# Designing a minibinder against a carboxymuconolactone decarboxylase family protein

The target is a carboxymuconolactone decarboxylase family protein from a Holophagales bacterium.

Target sequence: MARLPYLDVDDLAPEDQRLLDPPLNLFRVLAYCPEGARAFGRLGLWIRFKTKLDPRLRQMAILRVGAVTRTDYEYSHHIELGRQFGLSDDDIRAVVAGPDDESLTEVERLVVTAADEMTTGLGIGAGTFKALRGHLDEGMMVELTMTLSYYNGVVRMLNSLDIDVEPAYERYLEEFPLDR

Starting binder, 93 residues: VIPIEDHIRAFFSLMAHSKELRKALPEKHLAKIREGYDLLKSGANPNKVFADFADDPLGEEALDAIWKVMNKTDSKESKDLKKEWRILRAAMI

Structure prediction before any mutation:
């Protein structure tokens, strides 16, 4: 249950009401700071739609952050988004299983490893970074680094605000459960 | 599962052919909508078309105006637009 009361559309000034359509629980709390919520959304738009990094690799990275942190909100939302951006159900299971899953390609394994290193430590390890450079150019490496950094912030924000998973997303936690 | 690109194509097609939007929106917004639709018809990358539309100040104004129209009416057209809007908005934010 969220640590701040959820806002609804009618609580917002008219110019801010679009922030809550759809009424995602994270944004029902972020809307206490509408300009901040807009800035947060613009970075998310860039990461998901404007990067040249392969959308499948990007979604694997994001999903792995949610899986490792056991952040049900980010995990459940990125199962849906992962499918929309080209992840198969087998891809989702492989990411949850981890970097040693034999179905992952070399670059996919390295991306999942980078997600683990960023999430459990303070950044992508130098060895993993060098190996990824064999597959990704400088721009793509910055895009991956920004993506992993951003979503590590997102999961910490979700956990600090104690944001509830919306009912529409709970089915993904049943379909793709995380070990407790 | 429907790829995000097909949701983008559906959204622009619905906007471009909407009688409700044509009646309610100023020409500057209608022109911006047609620009995105025409780019998609010519084979442009749907992710780029949507992101450029959503991130452009004129496109942002158009999205706000579209949102107001969708919420004022309860037609099948408005419901179809709202469905695609919400899917793309959730993927965007």
């Amino acid at each position: 249950m969220a640590r701040l009361p959820y806002l609804d559309v009618d609580d917002l000034a008219p110019e801010d009401q679009r922030l809550l359509d759809p009424p995602l629980n994270l944004f029902r709390v972020l809307a206490y700071c509408p300009e901040g919520a807009r800035a947060f959304g613009r970075l998310g738009l860039w990461i998901r739609f404007k990067t040249k990094l392969d959308p499948r690799l990007r979604q694997m990275a994001i999903l792995r952050v949610g899986a490792v942190t056991r952040t049900d909100y980010e995990y459940s939302h990125h199962i849906e988004l992962g499918r929309q951006f080209g992840l198969s159900d087998d891809d989702i299971r492989a990411v949850v299983a981890g970097p040693d899953d034999e179905s992952l390609t070399e670059v996919e394994r390295l991306v999942v490893t980078a997600a683990d290193e960023m999430t459990t430590g303070l950044g992508i390890g130098a060895g993993t970074f060098k190996a990824l450079r064999g597959h990704l150019d400088e721009g793509m490496m910055v895009e991956l680094t920004m993506t992993l950094s951003y979503y590590n912030g997102v999961v910490r924000m979700l956990n600090s605000l104690d944001i509830d998973v919306e009912p529409a997303y709970e089915r993904y936690l049943e379909e793709f459960p995380l070990d407790r | 599962v429907i790829p995000i690109e097909d949701h983008i194509r559906a959204f622009f097609s619905l906007m471009a052919h909407s009688k409700e939007l044509r009646k309610a929106l100023p020409e500057k917004h209608l022109a911006k909508i047609r620009e995105g639709y025409d780019l998609l018809k010519s084979g442009a990358n749907p992710n780029k078309v949507f992101a450029d539309f959503a991130d452009d100040p004129l496109g942002e104004e158009a999205l706000d105006a579209i949102w107001k129209v969708m919420n004022k009416t309860d037609s099948k057209e408005s419901k179809d637009l709202k469905k695609e809007w919400r899917i793309l908005r959730a993927a965007m934010i």

The target's mostly helical site combines charged residues (Arg18, Asp21, Arg48, Lys50) with nonpolar ones (Pro22, Leu24, Phe27, Leu45, Phe49, Phe85). Every structure and every verdict on binding here comes from computation, not measurement.

Each step swaps binder residues in the running best, initially the starting design. Residues belong to the binder unless marked as the target's.

## Step 1: histidine in place of Trp85, lysine in place of Arg89

Trp85 rests against target Arg18 and hydrogen-bonds to target Asp21's backbone. Arg89 lies on target Pro22, near the like-charged target Arg18. Predicted binding hardly changes. His85 only grazes its partners, while Lys89 adds a possibly compensating hydrogen bond to target Arg18's backbone. Neither swap is kept.

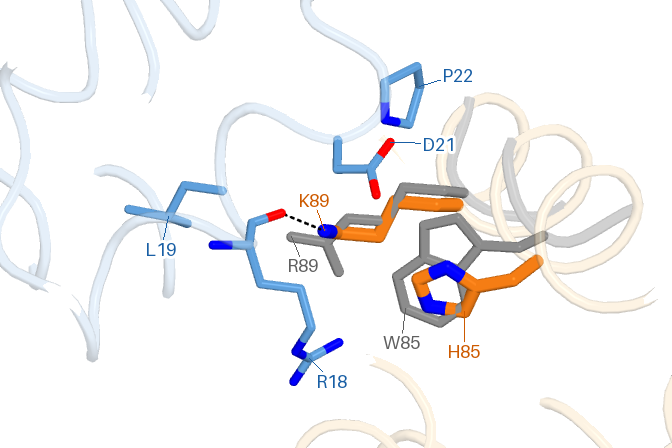
Lys89 and His85 with target Arg18, Leu19, Asp21 and Pro22; old side chains are gray, new ones orange and target residues blue. Only one of the repeated predictions is pictured each time, with dashes for its possible hydrogen bonds; the description keeps to bonds found in a majority of the models.

## Step 2: glutamine in place of Arg86

Arg86, in helix 6, touches target Pro22 and forms a salt bridge with target Asp21. The prediction stays level, so arginine remains. Gln86 touches both and hydrogen-bonds to the aspartate, suggesting that a neutral polar partner suffices.

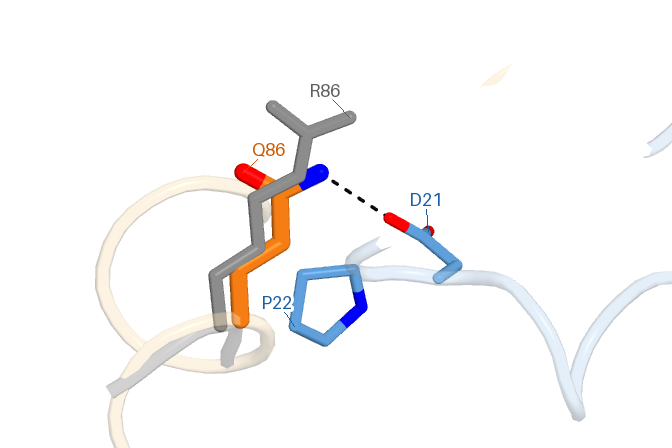
Glutamine in place of Arg86, beside target Asp21 and Pro22.

## Step 3: proline in place of Glu60, methionine in place of Ala90, serine in place of Ile93

Glu60 pairs with target Arg18, and Ala90 makes little contact. Ile93 touches target Leu24 and Phe27, its backbone hydrogen-bonding to target Arg48. The combination is predicted to impair binding and is dropped. Met90 gains packing, apparently too little to offset the lost salt bridge and Ser93's retreat to target Phe27 alone. Proline may also disturb helix 5.

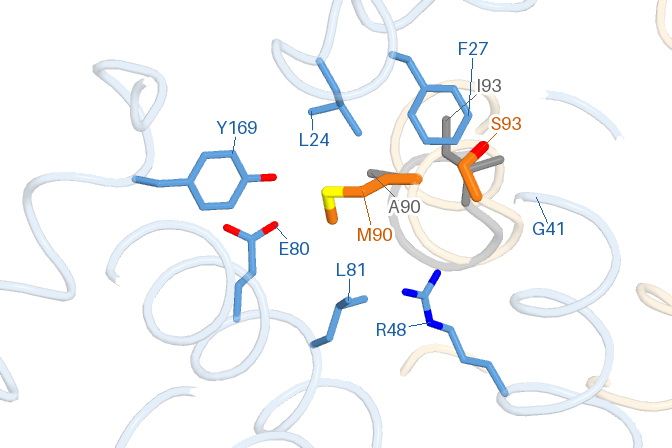
The Ser93 and Met90 swaps near target Leu24, Phe27, Arg48 and Tyr169.

## Step 4: tyrosine in place of Asp55, arginine in place of Asn71, lysine in place of Arg89

Asp55 pairs with target Lys50, Asn71 grazes target Asp21, and Arg89 touches target Pro22. Predicted binding is impaired, so the running best stands. Tyr55 meets target Arg42 and Arg71 hydrogen-bonds to target Gln17, but the salt bridges from positions 55 and 60 vanish, a plausible cause.

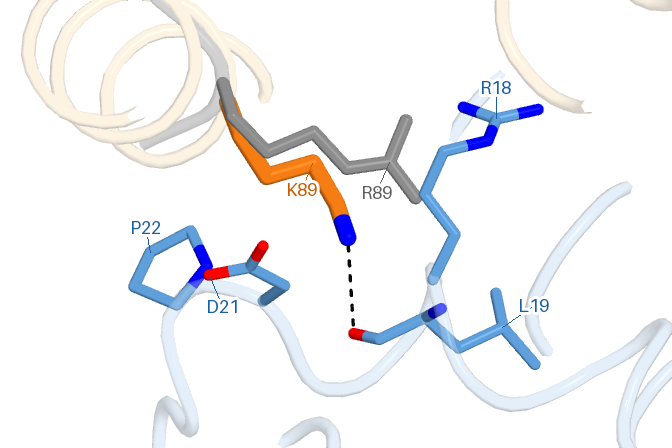
Lysine in place of Arg89, near target Arg18 and Pro22.

## Step 5: phenylalanine in place of Ile8, glutamate in place of Arg89, tyrosine in place of Met92

Ile8 brushes target Phe49, Arg89 meets target Pro22, and Met92 lies against target Leu45. These swaps are predicted to impair binding and are discarded. Glu89 removes the like-charge pairing, and Tyr92 reaches target Phe27 but loses a backbone hydrogen bond. Phe8 settles on target Phe49 while Ile4 and Phe50 leave it, suggesting crowding.

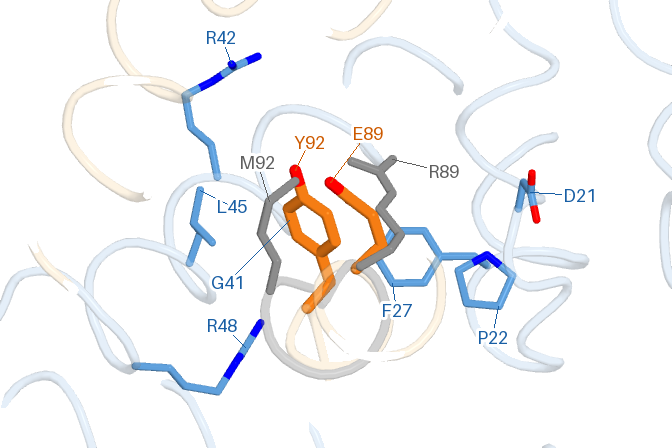
The Tyr92 and Glu89 swaps near target Pro22, Phe27, Leu45 and Arg48.

## Step 6: arginine in place of Val1, leucine in place of Arg86

Val1 contacts target Arg83 and Gln84, while Arg86 pairs with target Asp21. A large predicted impairment rules this variant out. It cannot be placed reliably, so its contacts are unknown, though leucine cannot hydrogen-bond to aspartate as arginine and glutamine can.

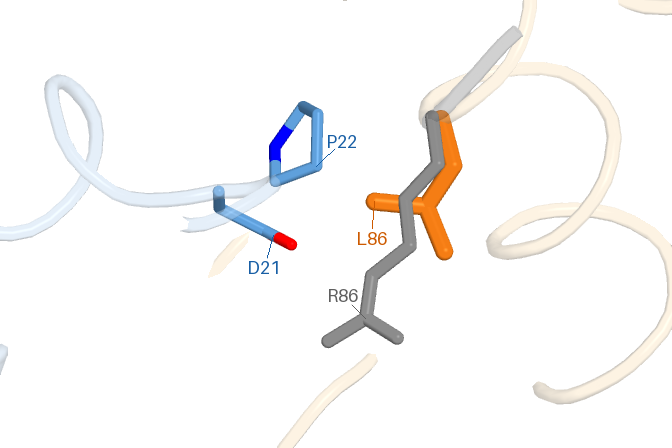
Leucine in place of Arg86, with target Asp21 and Pro22.

## Step 7: isoleucine in place of Ala51, tyrosine in place of Trp67, histidine in place of Arg89

Ala51 touches target Phe49 and Lys50; Trp67 spans target Gln17, Arg18 and Asp21; Arg89 meets target Pro22. The trio is predicted to impair binding severely and is set aside. The modelled arrangement is too uncertain to explain why.

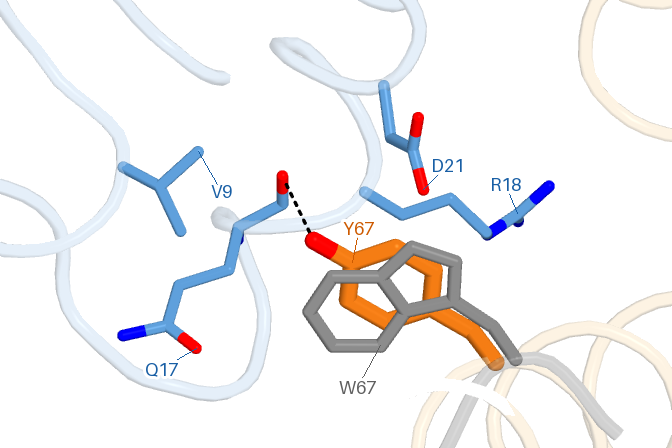
Tyrosine in place of Trp67, with target Gln17, Arg18 and Asp21.

## Step 8: leucine in place of Val1, glutamate in place of Asp55, valine in place of Asp64

Val1 touches target Arg83 and Gln84. Asp55 and Asp64 form salt bridges with target Lys50 and Arg18, respectively. Predicted binding is greatly impaired, and nothing carries forward. Glu55 keeps its bridge, Leu1 loses target Gln84, and Val64 merely rests against the arginine. That lost charge pair is a likely contributor.

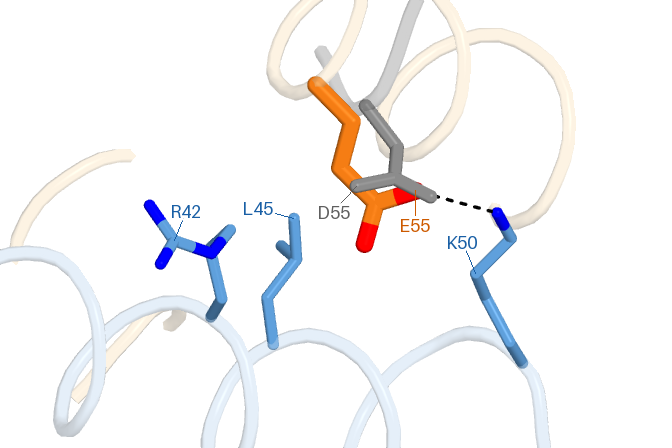
Glutamate in place of Asp55, near target Arg42, Leu45 and Lys50.

## Step 9: glutamate in place of Asp64

Asp64, in helix 5, pairs with target Arg18. Binding is predicted to hold steady, and aspartate stays. Glu64 preserves the bridge, so charge seems more important here than length.

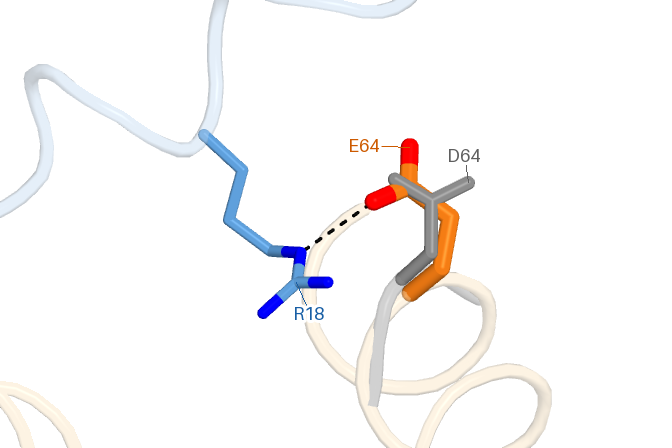
Glutamate in place of Asp64, beside target Arg18.

## Step 10: tyrosine in place of Trp85

Trp85, in helix 6, contacts target Arg18 and the backbone of target Asp21. The swap is predicted to improve binding and enters the running best. Tyr85 lies against both and hydrogen-bonds to the arginine. Its ring and hydroxyl probably supply a fit that the shorter histidine lacks.

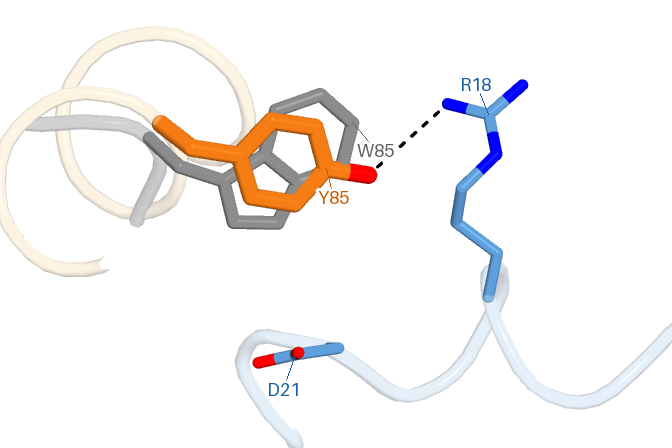
Tyrosine in place of Trp85, beside target Arg18 and Asp21.

## Step 11: glycine in place of Ala51, glutamate in place of Met92, glutamine in place of Ile93

Ala51 touches target Phe49 and Lys50, Met92 target Leu45, and Ile93 target Leu24, Phe27 and Gly41. Predicted binding improves, and all three swaps carry forward. Gly51 makes little contact, Glu92 adds target Phe49, and Gln93 retains target Leu24 and Phe27. Both terminal residues still hydrogen-bond to target Arg48 through their backbones. A more acidic tail may suit this positive neighbourhood, but no swap is tested alone.

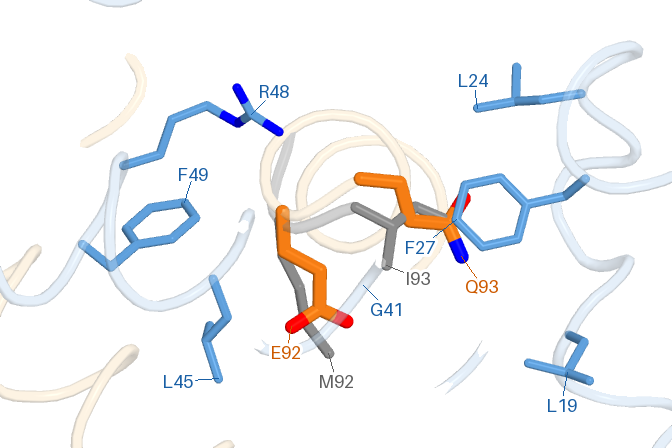
The Glu92 and Gln93 swaps among target Leu24, Phe27, Leu45, Arg48 and Phe49.

## Step 12: glutamine in place of Arg34

Arg34, in helix 3, has no lasting target contact. The prediction barely moves, and the swap is left out. Gln34 also stays clear, which probably explains this.

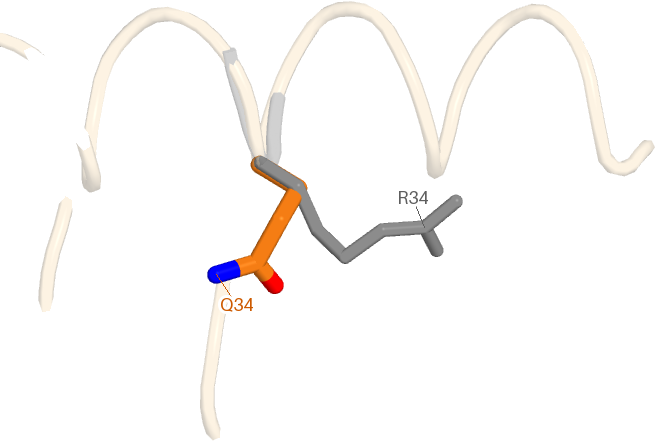
Glutamine in place of Arg34, with no target residue nearby.

## Step 13: glutamine in place of Ile4, leucine in place of Ile8, threonine in place of Glu60

In helix 1, Ile4 and Ile8 now both touch target Phe49, with Ile4 also meeting target Gln84 and Phe85. Glu60 pairs with target Arg18. The set is predicted to impair binding sharply and is dropped. Gln4 keeps a backbone hydrogen bond to target Gln84 but leaves target Phe49, which Leu8 only skims. Thr60 loses the salt bridge. Both kinds of loss may contribute.

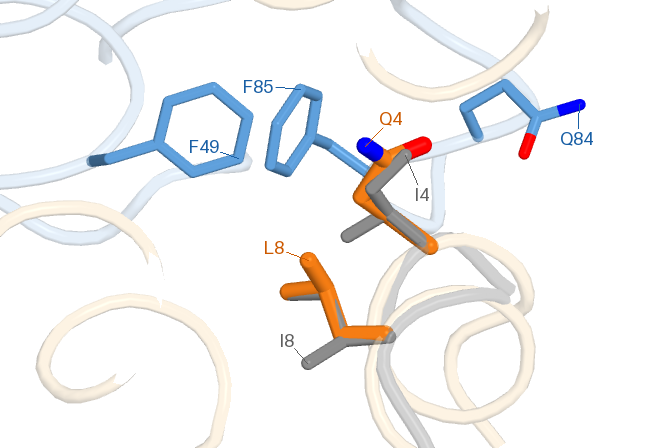
The Gln4 and Leu8 swaps near target Phe49, Gln84 and Phe85.

## Step 14: valine in place of Leu88

Leu88, in helix 6, scarcely reaches target Phe49. Predicted binding is much the same, so leucine stays. Val88 is equally peripheral, and small gains and losses elsewhere may cancel.

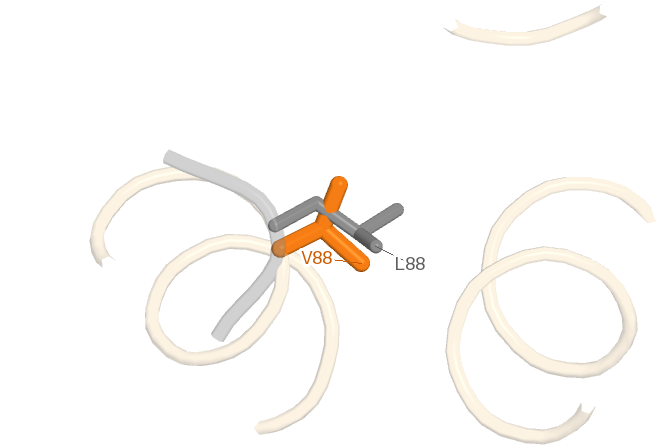
Valine in place of Leu88, with no target residue close enough to draw.

## Step 15: leucine in place of Lys48, alanine in place of Arg89

Lys48, in helix 4, grazes target Phe49; Arg89 sits on target Pro22 near target Arg18. The pair is predicted to improve binding and joins the running best. Leu48 leans on target Lys50, while Ala89 makes little contact. Less repulsion from the target's positive residues may explain the gain. Still, glutamate at 89 also relieves repulsion in a variant that fares worse, and neither position is tested alone.

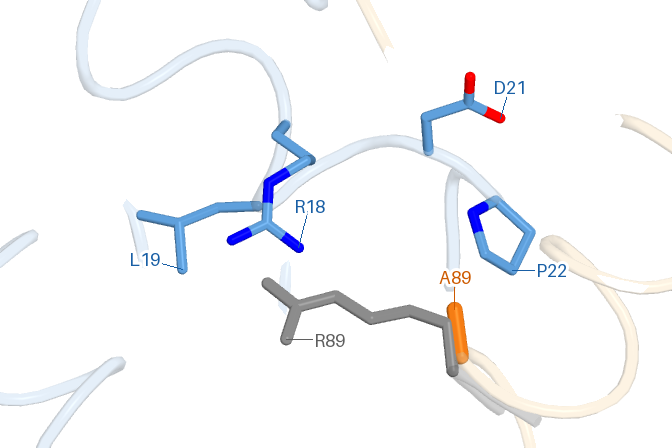
Alanine in place of Arg89, near target Arg18, Asp21 and Pro22.

## Step 16: lysine in place of Asp64, valine in place of Tyr85, lysine in place of Ala90

Asp64 and Tyr85 both engage target Arg18, while Ala90 brushes target Pro22, Leu24 and Tyr169. Predicted binding is heavily impaired, and the swaps are discarded. No dependable complex emerges, though Lys64 could repel the arginine and Val85 lacks tyrosine's ring and hydroxyl.

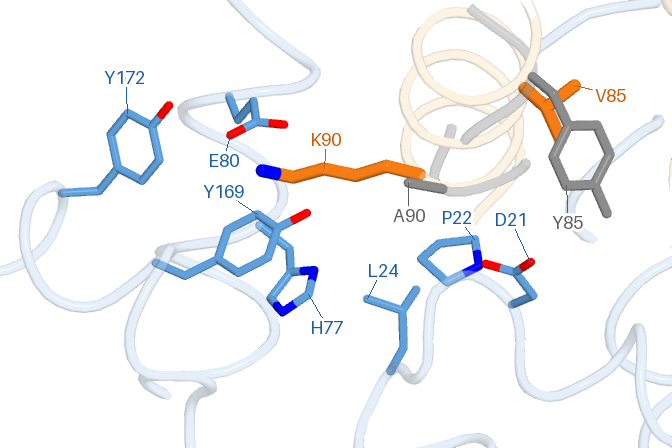
The Val85 and Lys90 swaps laid onto the earlier design's pose, near target Asp21, Pro22, Leu24 and Tyr169.

## The final design

The overall best comes from step 15 and carries Leu48, Gly51, Tyr85, Ala89, Glu92 and Gln93. It is predicted to bind far better than the start, with a confidently modelled interface.

Final sequence: VIPIEDHIRAFFSLMAHSKELRKALPEKHLAKIREGYDLLKSGANPNLVFGDFADDPLGEEALDAIWKVMNKTDSKESKDLKKEYRILAAAEQ

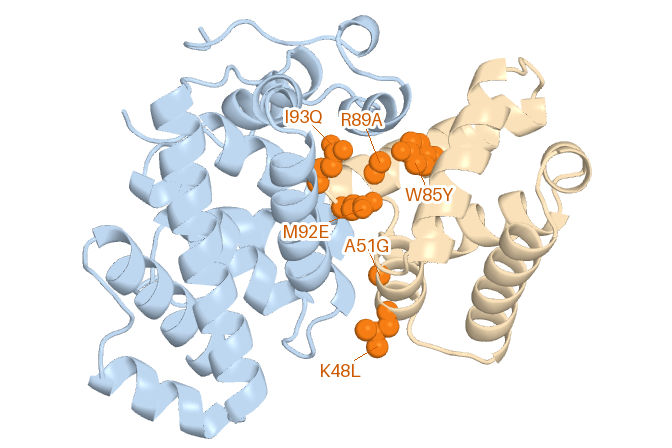
The final complex, with the target pale blue, the binder pale orange and changed side chains as orange spheres.

## What this target wants

The predictions favor nonpolar cover for target Phe49, supplied by Ile4, Ile8, Phe50 and Ala91, and acids at 52 and 55 facing target Lys50. Around target Arg18 and Asp21, they favor an acid at 64, tryptophan at 67, tyrosine at 85 and a hydrogen-bond donor at 86. Positions 91 to 93 hold target Arg48 through their backbones, and the last two accept polar side chains.

The warnings come from combined swaps and are therefore tentative. The predictions favor keeping positive charge away from target Arg18 and Lys50, avoiding nonpolar replacements for salt-bridge partners, and neither crowding nor uncovering target Phe49.